Interviewer: The target is 11-beta-hydroxysteroid dehydrogenase-like 2 from Eumeta variegata, possibly just one domain of it, and the binder is an antibody Fv.

Target sequence: MSFTNKVVIVTGSSSGIGASTAILFAREGAKVTITGRNVEKLNKVEKEIDKLTGNKPLAIVADISKEDDAIGIVNKTVSHFGKLDVLVNNAGVVSYRGIFDSDYLTEFDRIMSTNLRAAATMTYAAMPHLVTTRAT

Starting design: VH: EVQLEQSGAELMKPGASVKISCKATGYNFLKSFMEWIKQRPGHSLEWIGEIFPGNGLTYYNEKVKGKVTFTADASSNTAYMQLSSLTSEDSAVYYCARNERLIFYWGQGTTLTVSS VL: DIELTQSPATLSVTPGDSVSLSCRASQSVIDLLHWYQQKSHESPRLLIKYANQLMSGIPSRFSGSGSGTDFTLSINSVETEDFGVYFCQQILLDPYTFGGGTKLDIK

Here is the predicted structure of the unmutated complex.
């Protein structure tokens, strides 16, 4: 499947499965935002995507457990690429309309452990942009 | 046609330094990473690191930290690898390779022998 | 670092035999794996890029398969010119790493 001209955020993408996922999307033609806390590891993934595809990803050093950082990743991605089509979190893909409930982040925080709240925050911040893209 | 021509074999004594050259033709030297790879006799290949000649950016394998220095000369289209404080463990064939889209295009190799 | 484990270490065959060489990665490298042939006193020769893409000028008896962690180089009807050492290389992440090699000997 081709992701040509799709804009994708992959969280936790400075190492492991997240890095491999980001590289795969970039190879399929996506414009990719990569993010993580470790600058050195993130820079290595950035150079490998650039070498493989000739297209430099957007690399954002951030801690997605911090709400402002998570929101910032989405805003910077949309500012840089003009849209957002897919959000891939470290725990999987969460990118559909079912999370538009007004209390989503509050309920998610009460039910889920702290380590999943970052994924919920990213999803909540991303949804306005995902809905706009999908409406077409 | 892409060609990488490496300098000739070197016989060195322990403790010395050596500089191996890799002259590039047939592509834009400034726009591709140059890789360096080591192969000891009877062993597999070991990536040493790389340089981007356009801006001098270097990356080194942690295993060779402090042993190796990369430079590049844009005017002669030549990349260099300097090895310092030579030991017998540095005896190997050293390759340069152009990295284009993560495909390596190899030079002919330079044999380094370090013996007392 | 991503480790690549090649097996067997040595493989002795008669010309005309078909063989398979294994390369296993310590973590997924997707299909970002190359196969090389190296003969004595020569630089490595790229046979297969990106797991399964045959390089121009390489005989069609060579093929590559696999993805993720398990990769295979196959030689259908080995010829005497095929003996040498075969290496896999991952190019997913720095540091780029190579397998220990499989020596293909004529029996």
């Amino acid at each position: 499947m081709s992701f040509t001209n799709k804009v994708v955020i992959v969280t936790g993408s400075s190492s492991g499965i997240g890095a491999s996922t980001a590289i795969l999307f970039a190879r399929e033609g996506a414009k990719v935002t990569i993010t993580g806390r470790n600058v050195e590891k993130l820079n290595k993934v950035e150079k490998e995507i650039d070498k493989l595809t000739g297209n430099k990803p957007l690399a954002i050093v951030a801690d997605i457990s911090k709400e402002d950082d998570a929101i910032g990743i989405v805003n910077k991605t949309v500012s840089h690429f003009g849209k957002l089509d897919v959000l891939v979190n470290n725990a999987g893909v969460v990118s559909y309309r079912g999370i538009f409930d007004s209390d989503y982040l509050t309920e998610f925080d009460r039910i889920m452990s702290t380590n999943l709240r970052a994924a919920a925050t990213m999803t909540y911040a991303a949804m306005p942009h995902l809905v706009t893209t999908r409406a077409t | 046609e892409v060609q990488l021509e490496q300098s000739g074999a070197e016989l060195m004594k322990p403790g010395a330094s050596v500089k191996i050259s890799c002259k590039a033709t047939g592509y834009n030297f400034l726009k591709s990473f140059m890789e360096w790879i080591k192969q000891r006799p009877g062993h597999s290949l070991e990536w040493i690191g790389e340089i981007f000649p356009g801006n001098g950016l270097t990356y080194y394998n942690e295993k060779v930290k402090g042993k190796v220095t990369f430079t590049a000369d844009a005017s002669s289209n030549t990349a260099y690898m300097q090895l310092s404080s030579l030991t017998s463990e540095d005896s190997a064939v050293y390759y340069c390779a152009r990295n284009e889209r993560l495909i390596f295009y190899w030079g002919q190799g330079t044999t380094l022998t370090v013996s007392s | 670092d991503i480790e690549l484990t090649q097996s067997p270490a040595t493989l002795s065959v008669t010309p005309g035999d078909s063989v398979s060489l294994s390369c296993r990665a310590s973590q997924s490298v997707i299909d970002l794996l190359h196969w090389y042939q190296q003969k004595s006193h020569e630089s490595p020769r790229l046979l297969i890029k990106y797991a399964n893409q045959l390089m121009s000028g390489i005989p069609s008896r060579f093929s590559g398969s696999g993805s993720g962690t398990d990769f295979t180089l196959s030689i259908n009807s080995v010829e005497t010119e095929d003996f040498g050492v075969y290496f896999c290389q991952q190019i997913l992440l720095d540091p780029y790493t190579f397998g220990g090699g499989t020596k293909l000997d004529i029996k």

Where does the antibody sit?

Designer: On a mostly helical surface, with S20, I23, L24 and R27 in one stretch and K44, K47, E48, K51 and L52 in another. Target residues have no prefix, while H: and L: mark the antibody's heavy and light chains, each numbered sequentially. Every structure, gain, loss and tie here is a computational estimate, not a measurement.

Interviewer: In CDR-L3, L:L92 rests against I23. Is L:L92F predicted to improve on the starting design?

Designer: Yes, it is a predicted improvement, and this mutant becomes the current lead. The phenylalanine keeps I23 and adds S20, while L:I30 picks up I23 and L:L93 meets V45. The ring probably covers this uncharged patch more fully than leucine does.

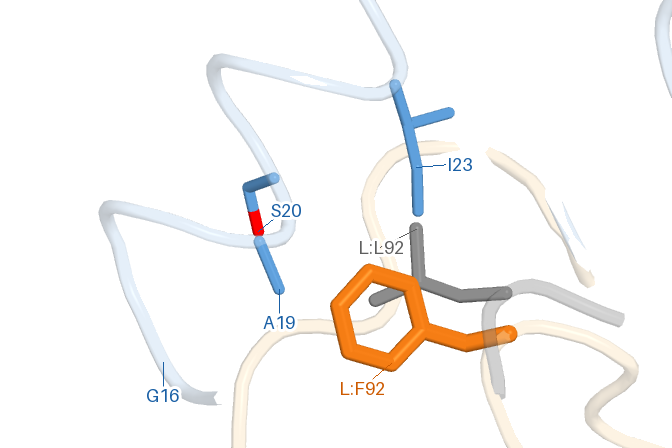
L:L92F beside G16, A19, S20 and I23, with the old side chain gray, the new one orange and target residues blue. Dashes in these pictures mark polar contacts in a single prediction; the text goes by what most predictions agree on, which may be fewer bonds.

Interviewer: H:L102, in CDR-H3, lies against K51 and L52. What affinity change is expected from H:L102D?

Designer: A large predicted decrease. No reliable pose emerges, so the explanation is tentative: a short, charged side chain is a poor partner for L52, and nearby E48 may repel it.

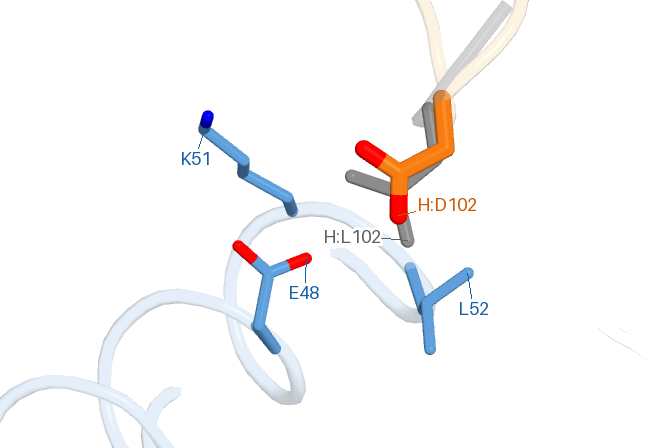
H:L102D with target residues E48, K51 and L52.

Interviewer: Which way would H:L102K move binding, with lysine replacing that leucine against K51 and L52?

Designer: Predicted binding stays about where it is, so the leucine remains. Lysine keeps both contacts and adds a salt bridge to E48, and H:R101 gains a hydrogen bond to the T53 backbone. Its long hydrocarbon stem may stand in for leucine, while the cost of stripping water from its charge may cancel the new bonds.

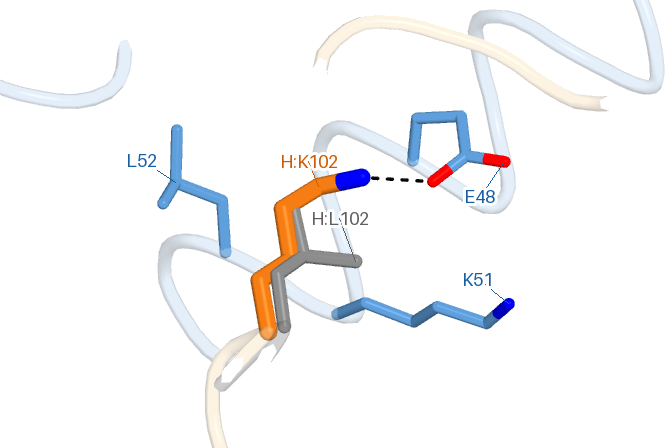
H:L102K alongside E48, K51 and L52.

Interviewer: L:D94 in CDR-L3 touches K44 and forms salt bridges with K44 and K47. Does L:D94S cost us anything?

Designer: Yes, a great deal of predicted binding. Serine only grazes K44, K47 and E48. A small neutral hydroxyl apparently cannot replace a carboxylate paired with those lysines.

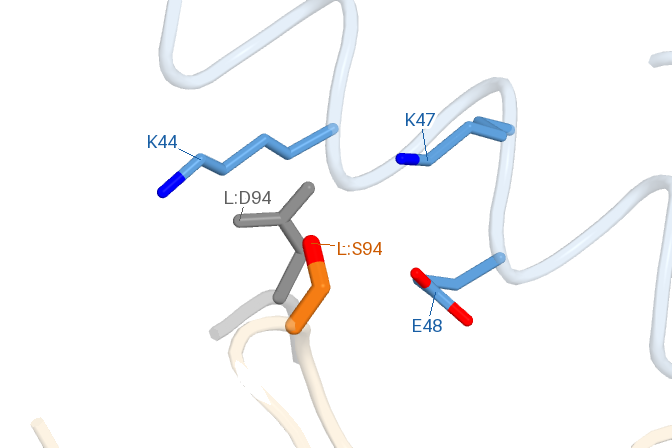
L:D94S with target residues K44, K47 and E48.

Interviewer: In the current lead, H:F33 of CDR-H1 leans on K47 and K51. Is H:F33W predicted to do better?

Designer: Yes, modelled binding improves, and the current lead now carries both L:L92F and H:F33W. Tryptophan contacts K51, while L:D94 packs against K47. The contacts alone don't explain the gain, though a broader ring may cover the hydrocarbon part of K51 better.

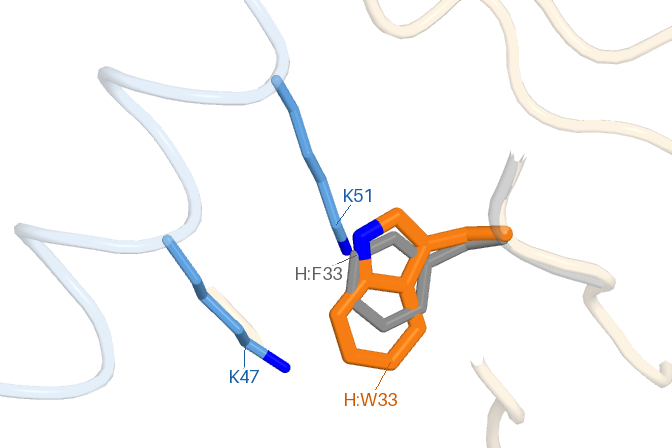
H:F33W beside K47 and K51.

Interviewer: L:L93 in CDR-L3 sits against V45. What is the expected affinity change for L:L93F?

Designer: A predicted decrease, even though phenylalanine reaches K44 and E48 as well as V45. Its neighbor L:D94 stops packing against K47 and lies close to the like charge of E48. The bulkier ring may be nudging that aspartate into a poorer position.

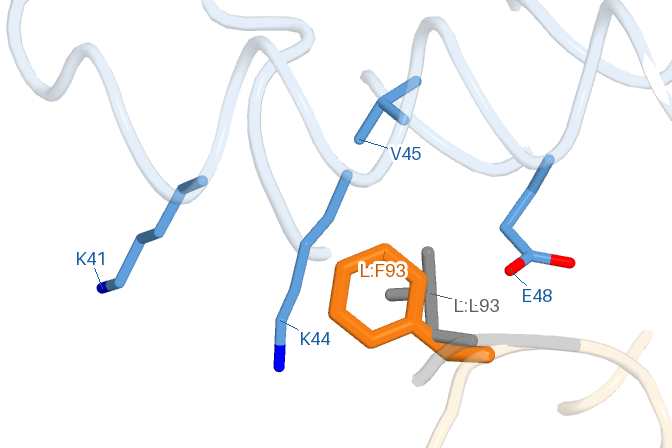
L:L93F among K41, K44, V45 and E48.

Interviewer: With H:W33 present, L:D94 packs against K44 and K47 and forms salt bridges with both. Which way does L:D94S move binding now?

Designer: Downward in the prediction, plainly though less steeply than before. Serine again hardly reaches K44, K47 or E48. H:W33 picks up K47, but that seems not to make up for the missing charge pairs.

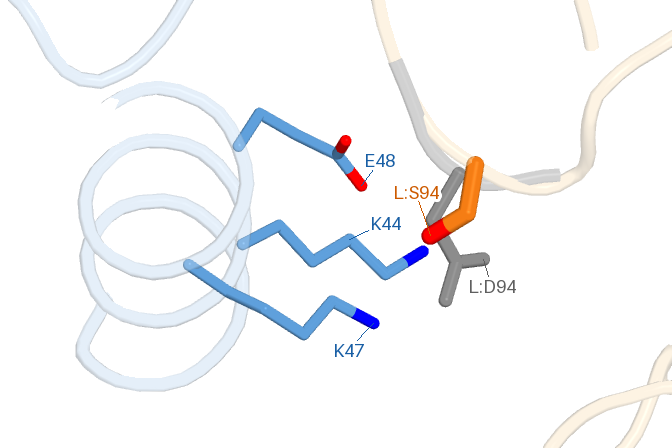
L:D94S near K44, K47 and E48.

Interviewer: Does L:D94H cost anything, with histidine replacing the aspartate that pairs with K44 and K47?

Designer: Yes, the predicted loss is large, and the pose is too uncertain to read contacts from. Histidine is bulkier and mostly neutral. Together with serine, it suggests that this position needs a negative charge and that polarity alone is insufficient.

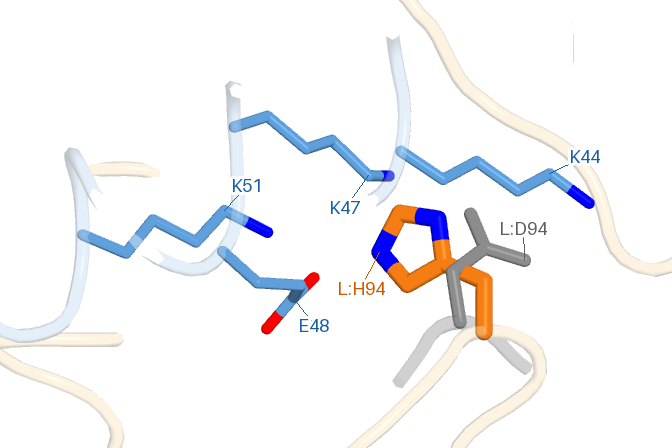
L:D94H laid onto the earlier design's pose, with K44, K47, E48 and K51.

Interviewer: L:F92 covers S20 and I23. Is L:F92A predicted to improve on the current lead?

Designer: No, it is a predicted step backward. Alanine makes only glancing contact with I23 and E48. A methyl group is probably too small to fill the space the ring occupies.

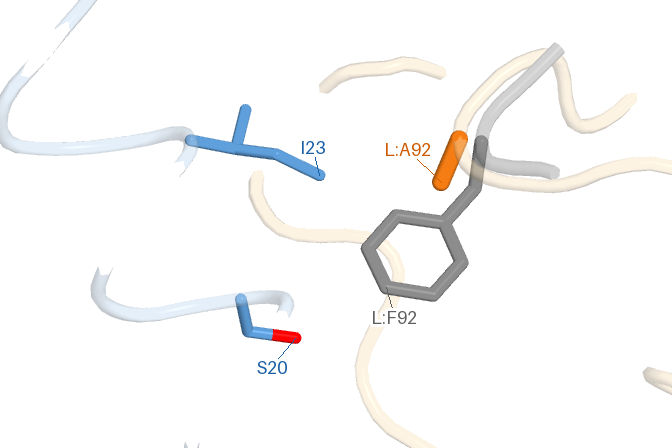
L:F92A beside S20 and I23.

Interviewer: H:L102 still rests on K51 and L52. What affinity change is expected from H:L102K alongside H:W33?

Designer: None to speak of in the prediction, so the current lead keeps leucine. Lysine again holds K51 and L52 and pairs with E48. L:D94 gains a backbone hydrogen bond to E48, but their negative charges also come close. The extra polar contacts seem to bring no net benefit.

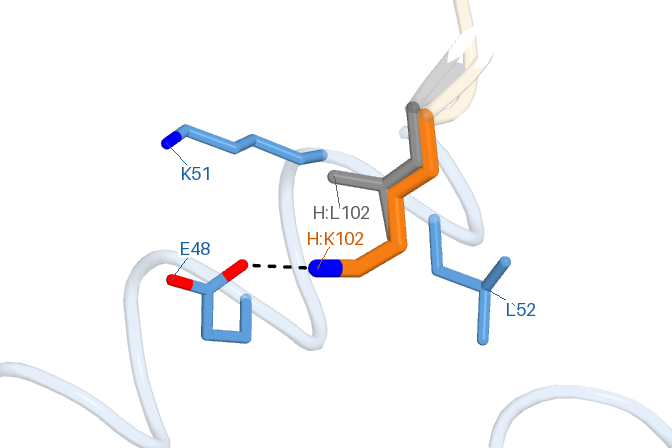
H:L102K with target residues E48, K51 and L52.

Interviewer: In CDR-L1, L:I30 nestles against S20, I23 and L24. In what direction, if any, would L:I30Y move binding?

Designer: Sharply downward, as computed. Tyrosine touches S20 and hydrogen bonds to it, but gives up I23 and L24. Compact, branched isoleucine probably fits that hydrophobic pair in a way the long, flat ring cannot.

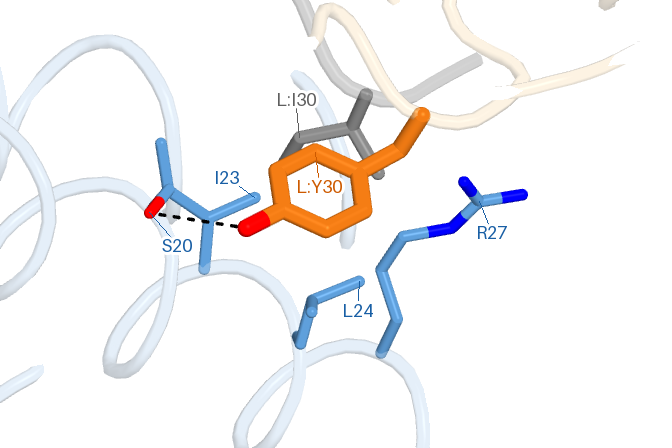
L:I30Y near S20, I23, L24 and R27.

Interviewer: H:W33 lies along K51. Is there any cost to H:W33D?

Designer: Yes, a heavy loss of predicted binding, although aspartate forms a salt bridge with K51. That lysine already has an acidic partner in H:E50. Since both phenylalanine and tryptophan serve here, the position appears to need a broad nonpolar face more than another charge.

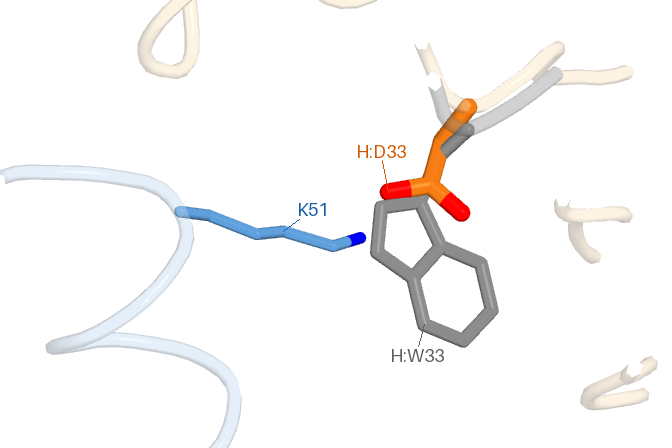
H:W33D beside target residue K51.

Interviewer: H:L57 in CDR-H2 has no lasting contact with the target. Is H:L57K predicted to be an improvement?

Designer: No, the two are predicted to be roughly equal, and the substitution is not kept. Lysine finds no consistent partner either, so the position probably lies outside the working interface.

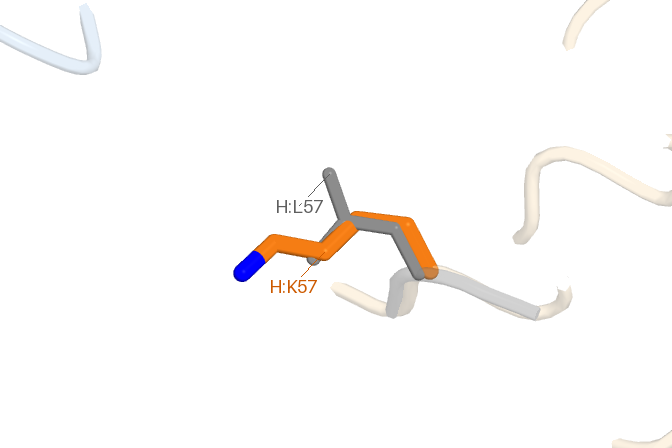
H:L57K, with no target residue close enough to be drawn.

Interviewer: What affinity change is expected when L:F92W replaces the phenylalanine on S20 and I23?

Designer: A predicted decrease. Tryptophan touches A19 and I23 but leaves S20, while L:I30 loses L24 and L:D94 no longer packs against K47. The larger ring seems to unsettle its neighbors. With leucine and alanine also behind phenylalanine, this looks like a matter of matching size.

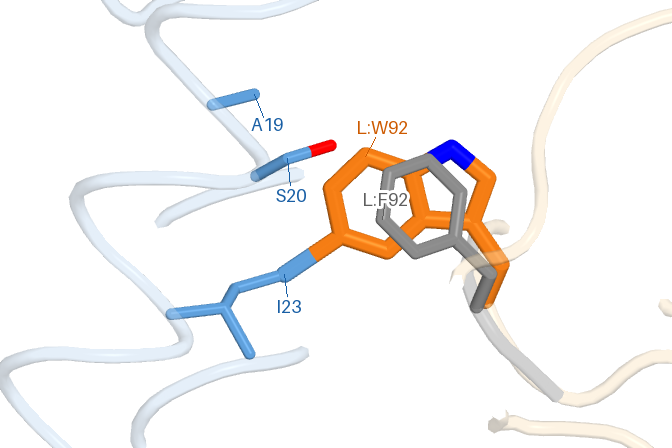
L:F92W alongside A19, S20 and I23.

Interviewer: H:Y59 in CDR-H2 rests against K47. Where would H:Y59W take binding?

Designer: Predicted binding stays about level, so tyrosine remains. Tryptophan spreads across E40, N43, K44 and K47, but framework residue H:E62 comes close to the like-charged E40. That repulsion may offset the wider contact, or the added surface may simply contribute little.

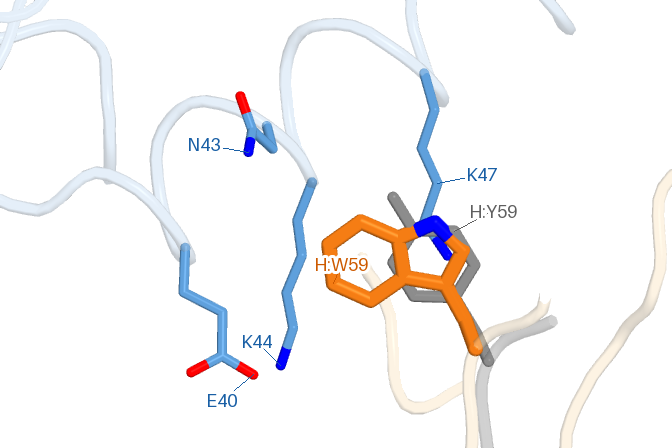
H:Y59W among E40, N43, K44 and K47.

Interviewer: L:Y96 in CDR-L3 lies against E48 and hydrogen bonds to E48 and K51. Does L:Y96F cost us anything?

Designer: Yes, predicted binding falls. Phenylalanine makes neither hydrogen bond and only brushes those residues. Because the substitution removes just the hydroxyl, that group is probably what ties this ring to the target.

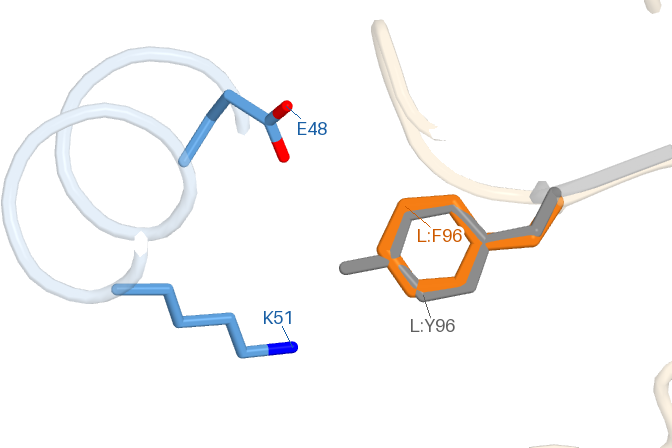
L:Y96F beside E48 and K51.

Interviewer: L:D31 in CDR-L1 forms a salt bridge with R27. Is L:D31Q predicted to beat the current lead?

Designer: No, it is predicted to be far worse. Glutamine scarcely meets R27, and L:D94 loses its packing against K47 and sits near E48. The charge pair likely anchors this edge of the interface in a way a neutral amide cannot.

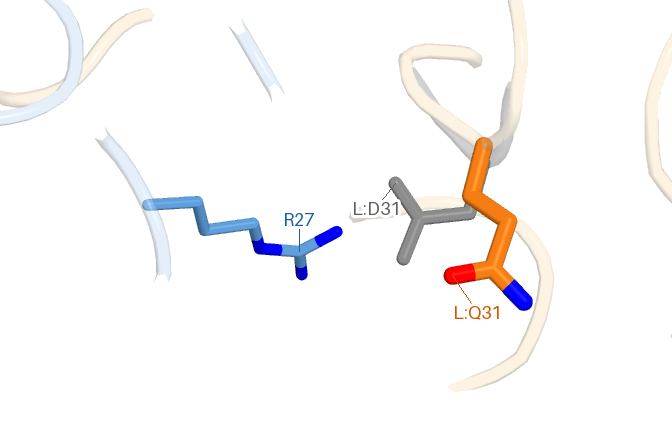
L:D31Q with target residue R27.

Interviewer: Which design comes out best overall?

Designer: The mutant carrying L:L92F and H:F33W. It is predicted to bind better than the starting design, with moderate confidence in the modelled interface.

Final design: VH: EVQLEQSGAELMKPGASVKISCKATGYNFLKSWMEWIKQRPGHSLEWIGEIFPGNGLTYYNEKVKGKVTFTADASSNTAYMQLSSLTSEDSAVYYCARNERLIFYWGQGTTLTVSS VL: DIELTQSPATLSVTPGDSVSLSCRASQSVIDLLHWYQQKSHESPRLLIKYANQLMSGIPSRFSGSGSGTDFTLSINSVETEDFGVYFCQQIFLDPYTFGGGTKLDIK

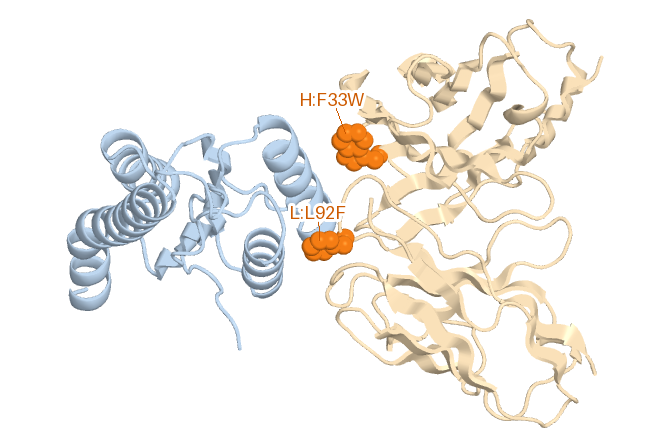
The whole final complex, with the target pale blue, the binder pale orange and the side chains from L:L92F and H:F33W as orange spheres.

Interviewer: So what does this target want from a binder?

Designer: Around S20, I23 and L24, the predictions favor closely fitted hydrophobic side chains: branched L:I30 and aromatic L:F92. They favor acids facing the basic residues, with L:D31 at R27 and L:D94 at K44 and K47. Around E48, K51 and L52, they favor the broad ring of H:W33, the hydroxyl of L:Y96 and a side chain with a substantial hydrocarbon portion at H:102, either leucine or lysine. H:E50 also pairs with K47 and K51 in the model, though no substitution tests it, and H:57 and H:59 each tolerate the one change tried.

The predictions argue against neutralizing L:D31 or L:D94, putting aspartate at H:33 or H:102, shrinking or enlarging L:F92, and bringing bulky rings into L:30 or L:93. Where a new hydrogen bond or salt bridge comes at the price of well-fitted nonpolar packing, they favor keeping the packing.